A nanobody against YtxJ

The landmark of this site was a tyrosine, on a strand near the start of the target, with a stretch of acidic helix close by. The target was the bacillithiol system redox-active protein YtxJ from Acidobacteriota. Every structure and binding effect described here was computed, not measured.

The target sequence: MPAEFKYLDTIEDFEELLEVSDERPVTVYKHSSTCGISAHLMEEMMAVDGKVNVVVVQRSRELSDHIARRSGIRHQSPQAFVFSGRKVRYQASHYAIDPSEINKNLKK

The starting nanobody: EVQLQESGGGLVQAGGSLRLSCAASGSIPSNSLMGWYRQAPGKQREVVAVIDSGGNAAYVDSVKGRFTISRDNAKNTVYLQMNSLKPEDTAVYYCNVMESFRSGGGEWGKGTLVTVSS

The two are predicted to dock like this:
Amino acid sequence: MPAEFKYLDTIEDFEELLEVSDERPVTVYKHSSTCGISAHLMEEMMAVDGKVNVVVVQRSRELSDHIARRSGIRHQSPQAFVFSGRKVRYQASHYAIDPSEINKNLKK
Amino acid sequence: EVQLQESGGGLVQAGGSLRLSCAASGSIPSNSLMGWYRQAPGKQREVVAVIDSGGNAAYVDSVKGRFTISRDNAKNTVYLQMNSLKPEDTAVYYCNVMESFRSGGGEWGKGTLVTVSS
Repeated sequence: MPAEFKYLDTIEDFEELLEVSDERPVTVYKHSSTCGISAHLMEEMMAVDGKVNVVVVQRSRELSDHIARRSGIRHQSPQAFVFSGRKVRYQASHYAIDPSEINKNLKK
Repeated sequence: EVQLQESGGGLVQAGGSLRLSCAASGSIPSNSLMGWYRQAPGKQREVVAVIDSGGNAAYVDSVKGRFTISRDNAKNTVYLQMNSLKPEDTAVYYCNVMESFRSGGGEWGKGTLVTVSS
């Protein structure tokens, strides 16, 4: 399934996405428009199957901070997560982000 | 609500060029990502290119080196310069100001048809 990028703007949106994660895994990608590797990682994320829920850090700083608190994982950008059952199934940052690993974790 | 109008499609021979434009009206949040998608007959809609507000652009492999996405933030317009067109680029091209998670299916424009003949 081709990648489709969606915004995740508010804490409320993220908590609703976590509810969806009870039924199927979901992908969250923190994007930074000012990070030097952003274009490369955004391009890598095009290989992720299905919906990619994008947090643009400069647009949604409060949400970005909330995800760190809710997940227990330090904020970084770029940073990718797969959530399932409201818990982190996969997390990686910067060049460690690997779309094939994301896709494997979406299938579990 | 954002309304999108794509233009610039048409019939072109293989190896030719087209420039697509997408004017967005309404309120567009700052730092929005904008993009182009395409759908060929019988295929799923696929992302072609995405550009952020800082000008960082990303491309699907099949168009890299041939297509260039750009944006004019003052005009709320995104462009797709398509060079070295191939018959497999034939599709309806859609622009998108990336939709909220809540939107369900997203708001898509009517698209602009690009037909590349061999």

Numbering ran sequentially along each chain, not by an antibody scheme. That tyrosine was the target's Tyr7, met by the binder's CDR1 and CDR3, while CDR2 lay against the target's His31, Met42 and Met46. Each mutant carried one or more swaps in the binder and was compared with the running best, initially the starting nanobody.

1. Ser100 to Asp, in CDR3, likely favored complex formation. The serine had only grazed the target, whereas the aspartate rested against its Tyr7, as the binder's Pro29 now did too. That closer fit perhaps outweighed the like charge of the target's Asp13 nearby. This mutant became the running best.

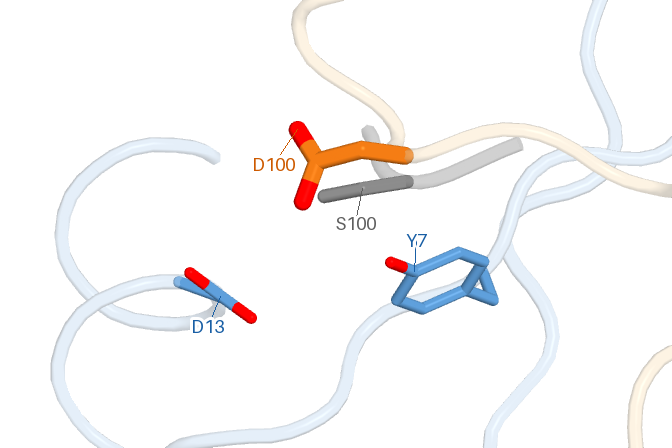
Ser100 to Asp near the target's Tyr7 and Asp13, with the old side chain gray, the new one orange and target residues blue. Only one of the repeated predictions is pictured each time, with dashes for its possible hydrogen bonds; only those that persist from model to model count as bonds in the text.

2. The Asp100 to Thr variant was predicted to bind worse. Threonine removed the like charge but hardly reached the target's Tyr7, and the binder's Pro29 left that ring too. The fit around the tyrosine seemed to matter more than the repulsion, so aspartate stayed.

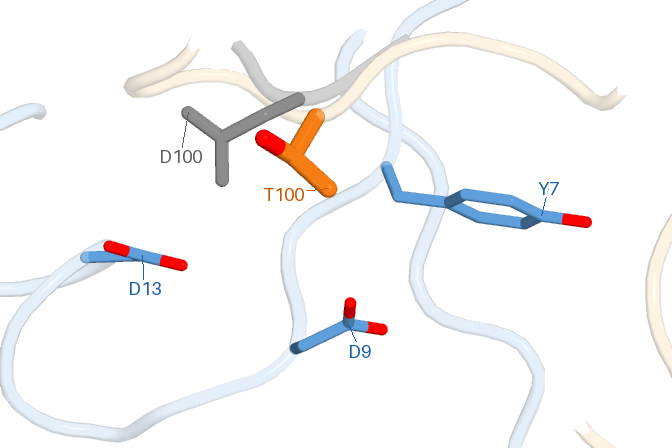
Asp100 to Thr near the target's Tyr7, Asp9 and Asp13.

3. For Ala58 to Gly, in CDR2, the prediction was strongly unfavorable. The alanine had nestled against the target's Met42 and Glu43, while glycine merely brushed its Ala39. The binder's Asp52 and Asn56 also lost their hydrogen bonds, suggesting that this small methyl group helped seat the whole loop.

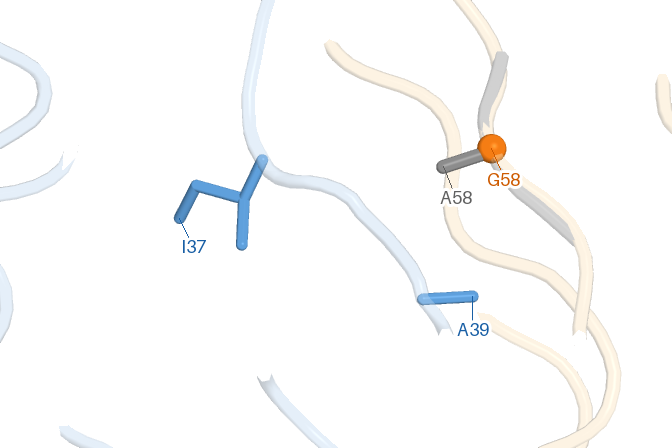
Ala58 to Gly near the target's Ile37 and Ala39, with the old binder laid onto the new pose.

4. Modelled binding by the Glu99 to Leu variant trailed that of the running best. This CDR3 position kept its main-chain hydrogen bond with the target's Tyr7, but leucine could not replace the salt bridge to the target's Lys6, a likely cause of the decline.

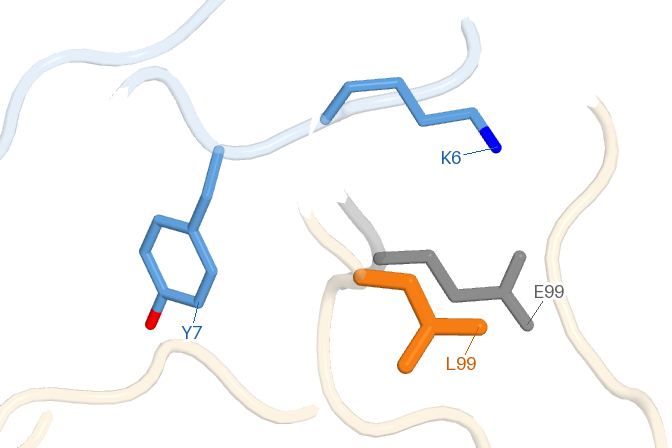
Glu99 to Leu beside the target's Lys6 and Tyr7.

5. Basically, Asn56 to Lys in CDR2 with Arg102 to Tyr in CDR3 pushed predicted binding sharply downward. The asparagine had hydrogen-bonded to the backbone of the target's Ser33, and the arginine had paired with its Asp13 and Glu16. No reliable complex emerged, and the blame could not be divided.

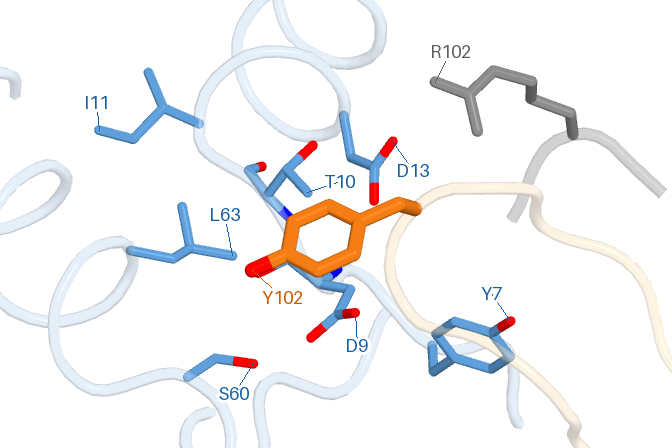
Arg102 to Tyr, laid onto the earlier design's pose, near the target's Tyr7, Asp9 and Asp13.

6. What happened to computed binding with Arg102 to Glu alone was that it fell steeply. Again the binder found no dependable placement. An acid where arginine had bridged the target's Asp13 and Glu16 would presumably turn attraction into repulsion.

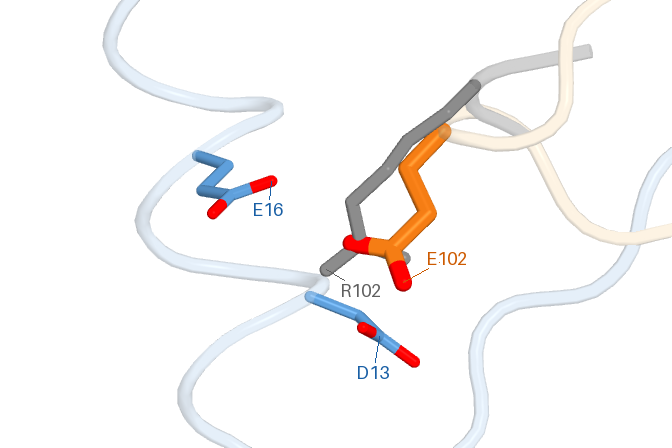
Arg102 to Glu, laid onto the earlier design's pose, near the target's Asp13 and Glu16.

7. Asn31 to Phe in CDR1 with Gly105 to Ser in CDR3 likely favored complex formation by a wide margin. The phenylalanine kept the asparagine's contacts with the target's Val56 and Arg59 and also reached its Tyr7. The serine hydrogen-bonded to the target's Glu4, which glycine had only skimmed. Either or both could have helped, and the pair joined the running best.

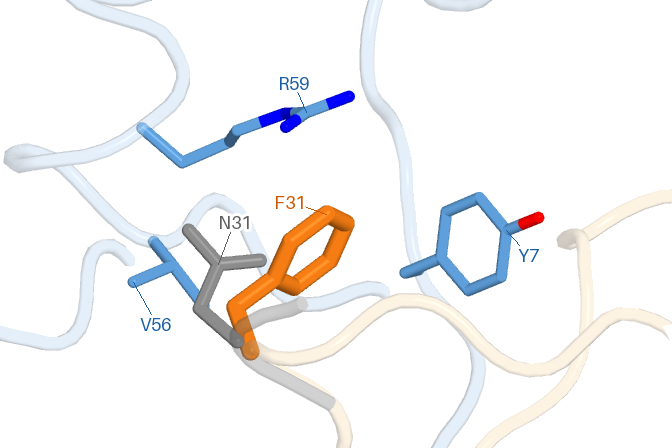
Asn31 to Phe among the target's Tyr7, Val56 and Arg59.

8. The Asp100 to Tyr variant was expected to bind much worse. The new ring touched the target's Tyr7 and Asp9 and hydrogen-bonded to its Arg59, but the binder's Pro29 and Phe31 both came off Tyr7. Its bulk apparently won local contacts at the expense of CDR1.

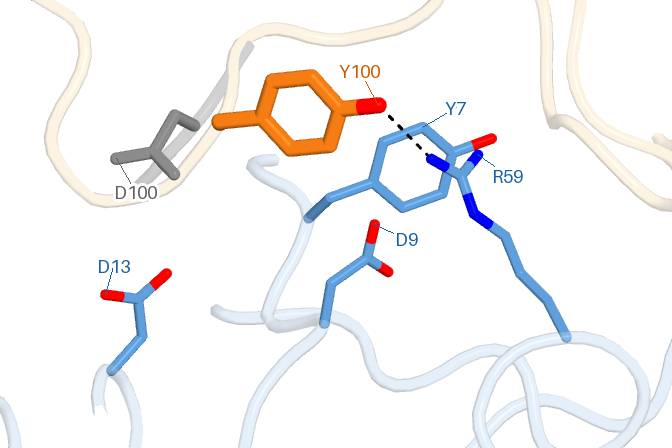
Asp100 to Tyr near the target's Tyr7, Asp9, Asp13 and Arg59.

9. For Asp52 to Tyr, in CDR2, the forecast was very unfavorable. Tyrosine still leaned on the target's His31 and Met42, but gave up the hydrogen bond to His31, and the binder's Val50 lost the target's Met46. A compact hydrogen-bonding group seemed to suit this spot better than a large ring.

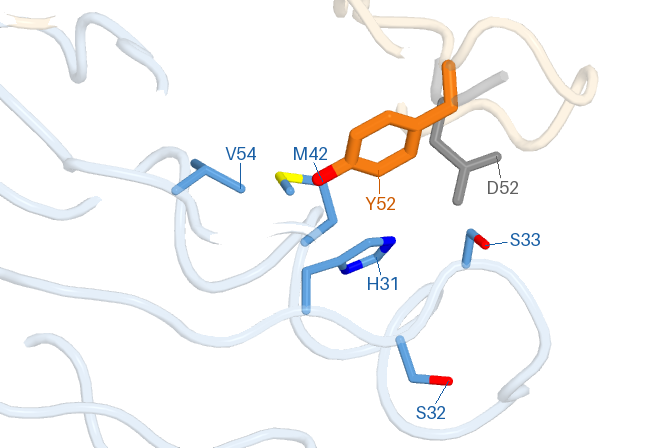
Asp52 to Tyr near the target's His31, Ser33 and Met42.

10. Predicted binding by the Gly106 to Ile variant resembled that of the running best. At this CDR3 position, isoleucine lay against the target's Glu4, which glycine had scarcely met. A hydrocarbon beside a charged residue probably gained little, and glycine was retained.

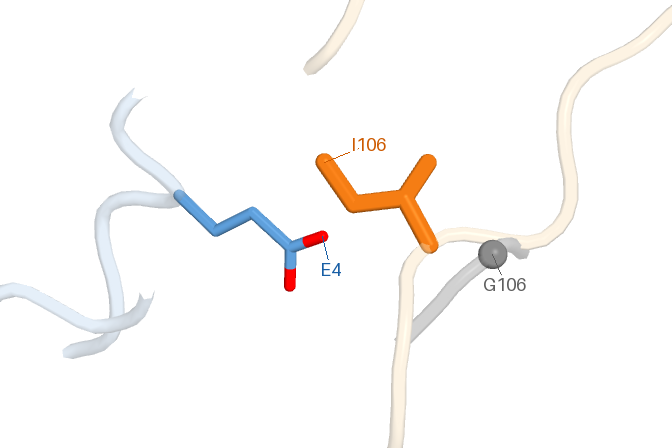
Gly106 to Ile beside the target's Glu4.

11. Basically, Asp100 to Ser with Ser105 to Gly, both returns to the starting residues, drove modelled binding far downward. Position 100 again just grazed the target, and position 105 lost its hydrogen bond to the target's Glu4. The binder's Phe31 also left the target's Tyr7 and Val56, so its seating seemed to depend on one or both of these CDR3 residues.

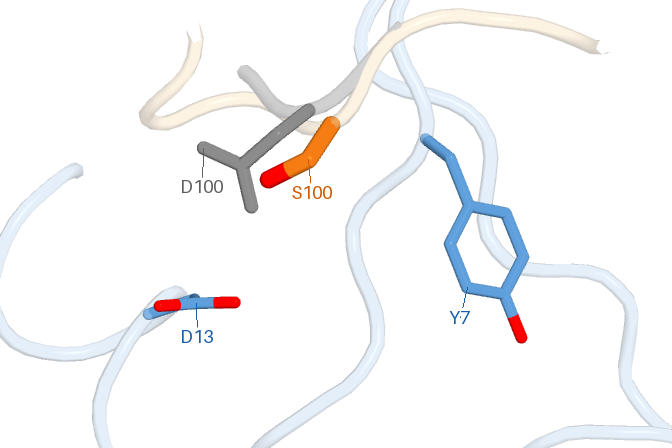
Asp100 to Ser near the target's Tyr7 and Asp13.

12. With Phe101 to Ser, in CDR3, what happened to predicted binding was that it dropped a long way. The main-chain hydrogen bond with the target's Tyr7 survived, and serine added another to that residue's backbone. But the phenyl ring had covered the target's Leu8, Asp13, Glu16 and Leu17, and a hydroxyl was probably a poor exchange for that burial.

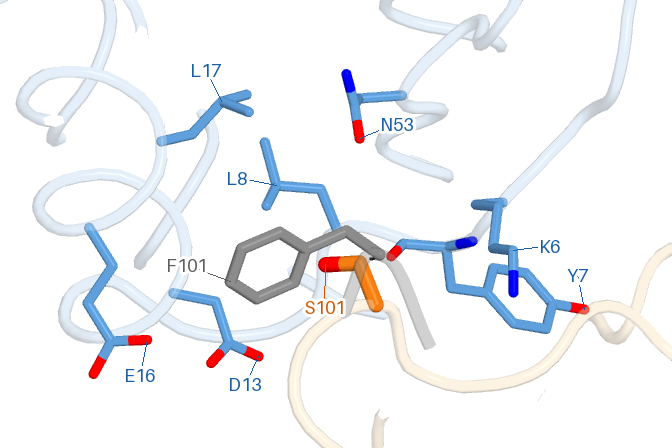
Phe101 to Ser near the target's Tyr7, Leu8, Glu16 and Leu17.

13. Val50 to Thr with Asp52 to Asn, both in CDR2, likely disfavored complex formation heavily. The valine had sat against the target's Met42 and Met46, and the aspartate had hydrogen-bonded to its His31. Both swaps preserved size, yet no trustworthy pose appeared. Added polarity beside the methionines, the lost charge, or both might have been responsible.

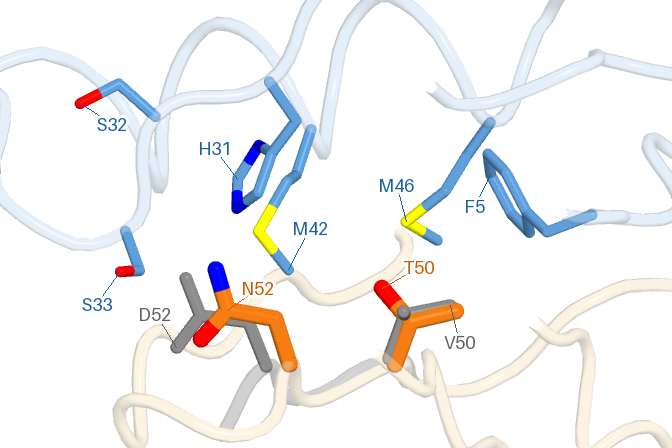
Val50 to Thr and Asp52 to Asn, laid onto the earlier design's pose, near the target's His31, Met42 and Met46.

14. The Leu33 to Phe variant was predicted to bind better. From CDR1, leucine had touched the target's Phe5, and the ring extended that contact to its His31 and Val54. The binder's Asp52 gave up some packing but kept its hydrogen bond. The larger side chain plausibly filled this mostly nonpolar patch more fully, and it entered the running best.

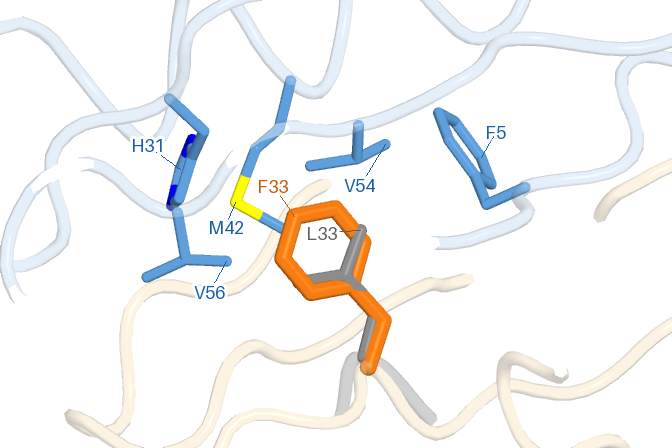
Leu33 to Phe among the target's Phe5, His31 and Val54.

15. For Pro29 to Val, in CDR1, the computed effect was highly unfavorable. Proline had rested on the target's Tyr7, while valine made no lasting contact, and the binder's Phe31 lost the target's Tyr7, Val56 and Arg59. Proline's rigidity may have held the loop in shape.

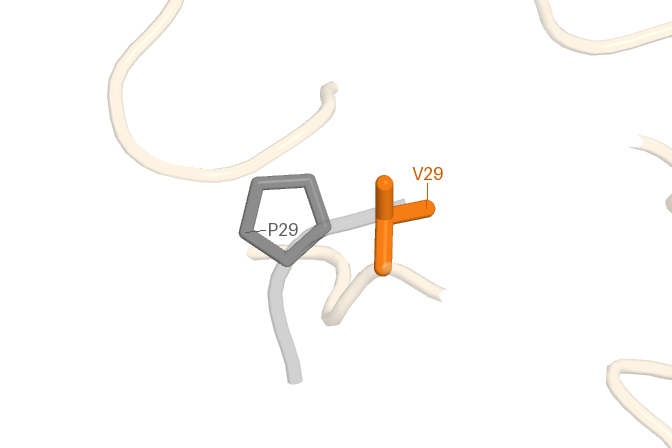
Pro29 to Val, with the old binder laid onto the new pose and no target residue close enough to draw.

16. With Asp52 to Tyr and Asp100 to Met together, expected binding fell far short of the running best. The aspartates had engaged the target's His31 and Tyr7, respectively, and without them no credible complex was modelled. Tyr52 had already fared badly alone, so methionine's own effect remained unknown.

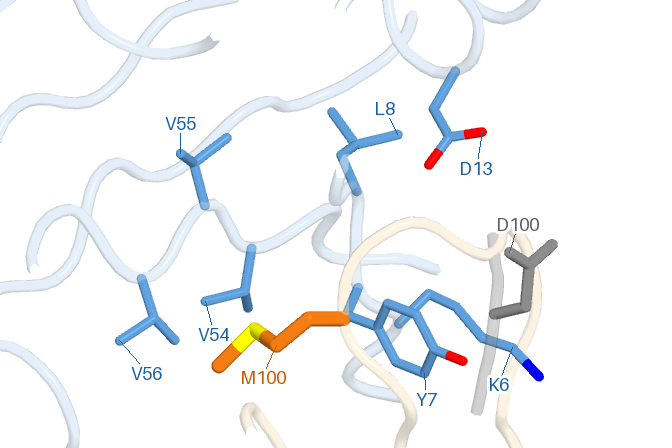
Asp100 to Met, laid onto the earlier design's pose, near the target's Lys6, Tyr7 and Asp13.

17. Basically, Arg102 to Ile sent predicted binding steeply downward. The salt bridges to the target's Asp13 and Glu16 vanished, and the binder's neighboring Ser103 and Gly104 lost their hydrogen bonds to the target's Lys6. Since an uncharged replacement also suffered, the arginine seemed to be an anchor for CDR3.

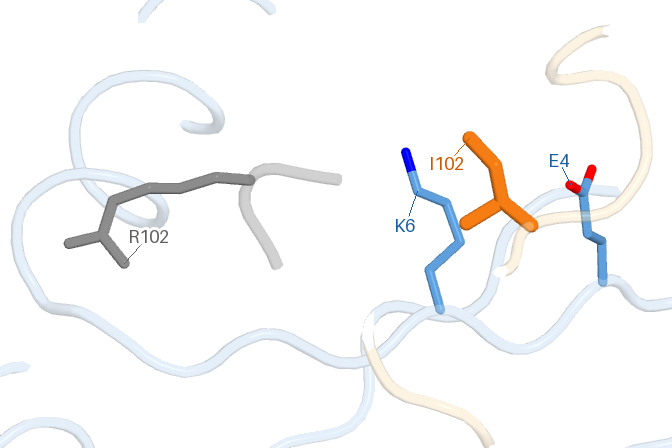
Arg102 to Ile near the target's Glu4 and Lys6, with the old binder laid onto the new pose.

18. What happened to modelled binding with Phe31 to Trp was that it stayed about level. Tryptophan met the same target residues, Tyr7, Val56 and Arg59, so the larger ring apparently added little. Phenylalanine was kept.

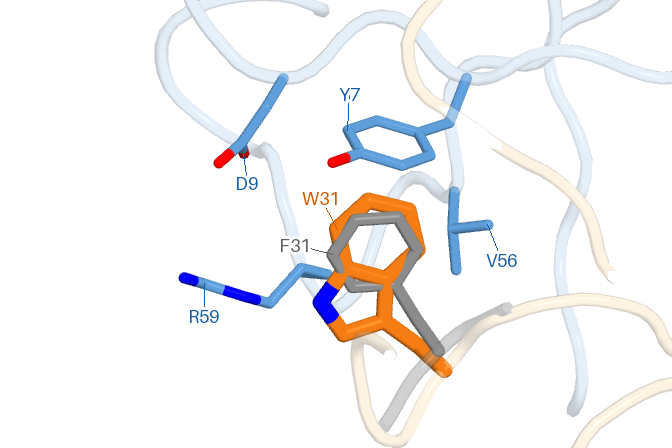
Phe31 to Trp near the target's Tyr7, Val56 and Arg59.

The best design overall was mutant 14, carrying Asn31 to Phe, Leu33 to Phe, Ser100 to Asp and Gly105 to Ser. It was predicted to bind far better than the start, with a confidently modelled interface.

Its sequence: EVQLQESGGGLVQAGGSLRLSCAASGSIPSFSFMGWYRQAPGKQREVVAVIDSGGNAAYVDSVKGRFTISRDNAKNTVYLQMNSLKPEDTAVYYCNVMEDFRSGSGEWGKGTLVTVSS

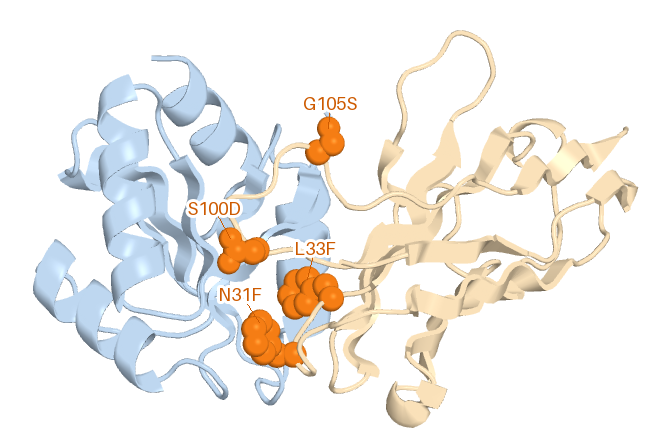
The final complex, target pale blue and binder pale orange, with side chains that differ from the start as orange spheres.

So what did this target want? The predictions favored a binder that enclosed its Tyr7, using Pro29, an aromatic ring at 31 and Asp100, while the main chain at 99 and 101 hydrogen-bonded to that tyrosine's backbone. They favored phenylalanine at 33 against the target's Phe5 and Val54, and at 101 against its Leu8 and Leu17. For charge, they preferred Arg102 facing the target's Asp13 and Glu16, and Glu99 near its Lys6. In CDR2 they favored keeping Asp52 at the target's His31 and Ala58 against its Met42. The binder's Val50, Asn56 and Ser105 were never changed alone, so their individual value stayed uncertain.

The predictions argued against tyrosine at binder positions 52 or 100, small hydroxyl side chains at 100 or 101, glycine at 58, and giving up Pro29 or the positive charge at 102. Extra bulk at 106, or beyond phenylalanine at 31, brought no expected gain.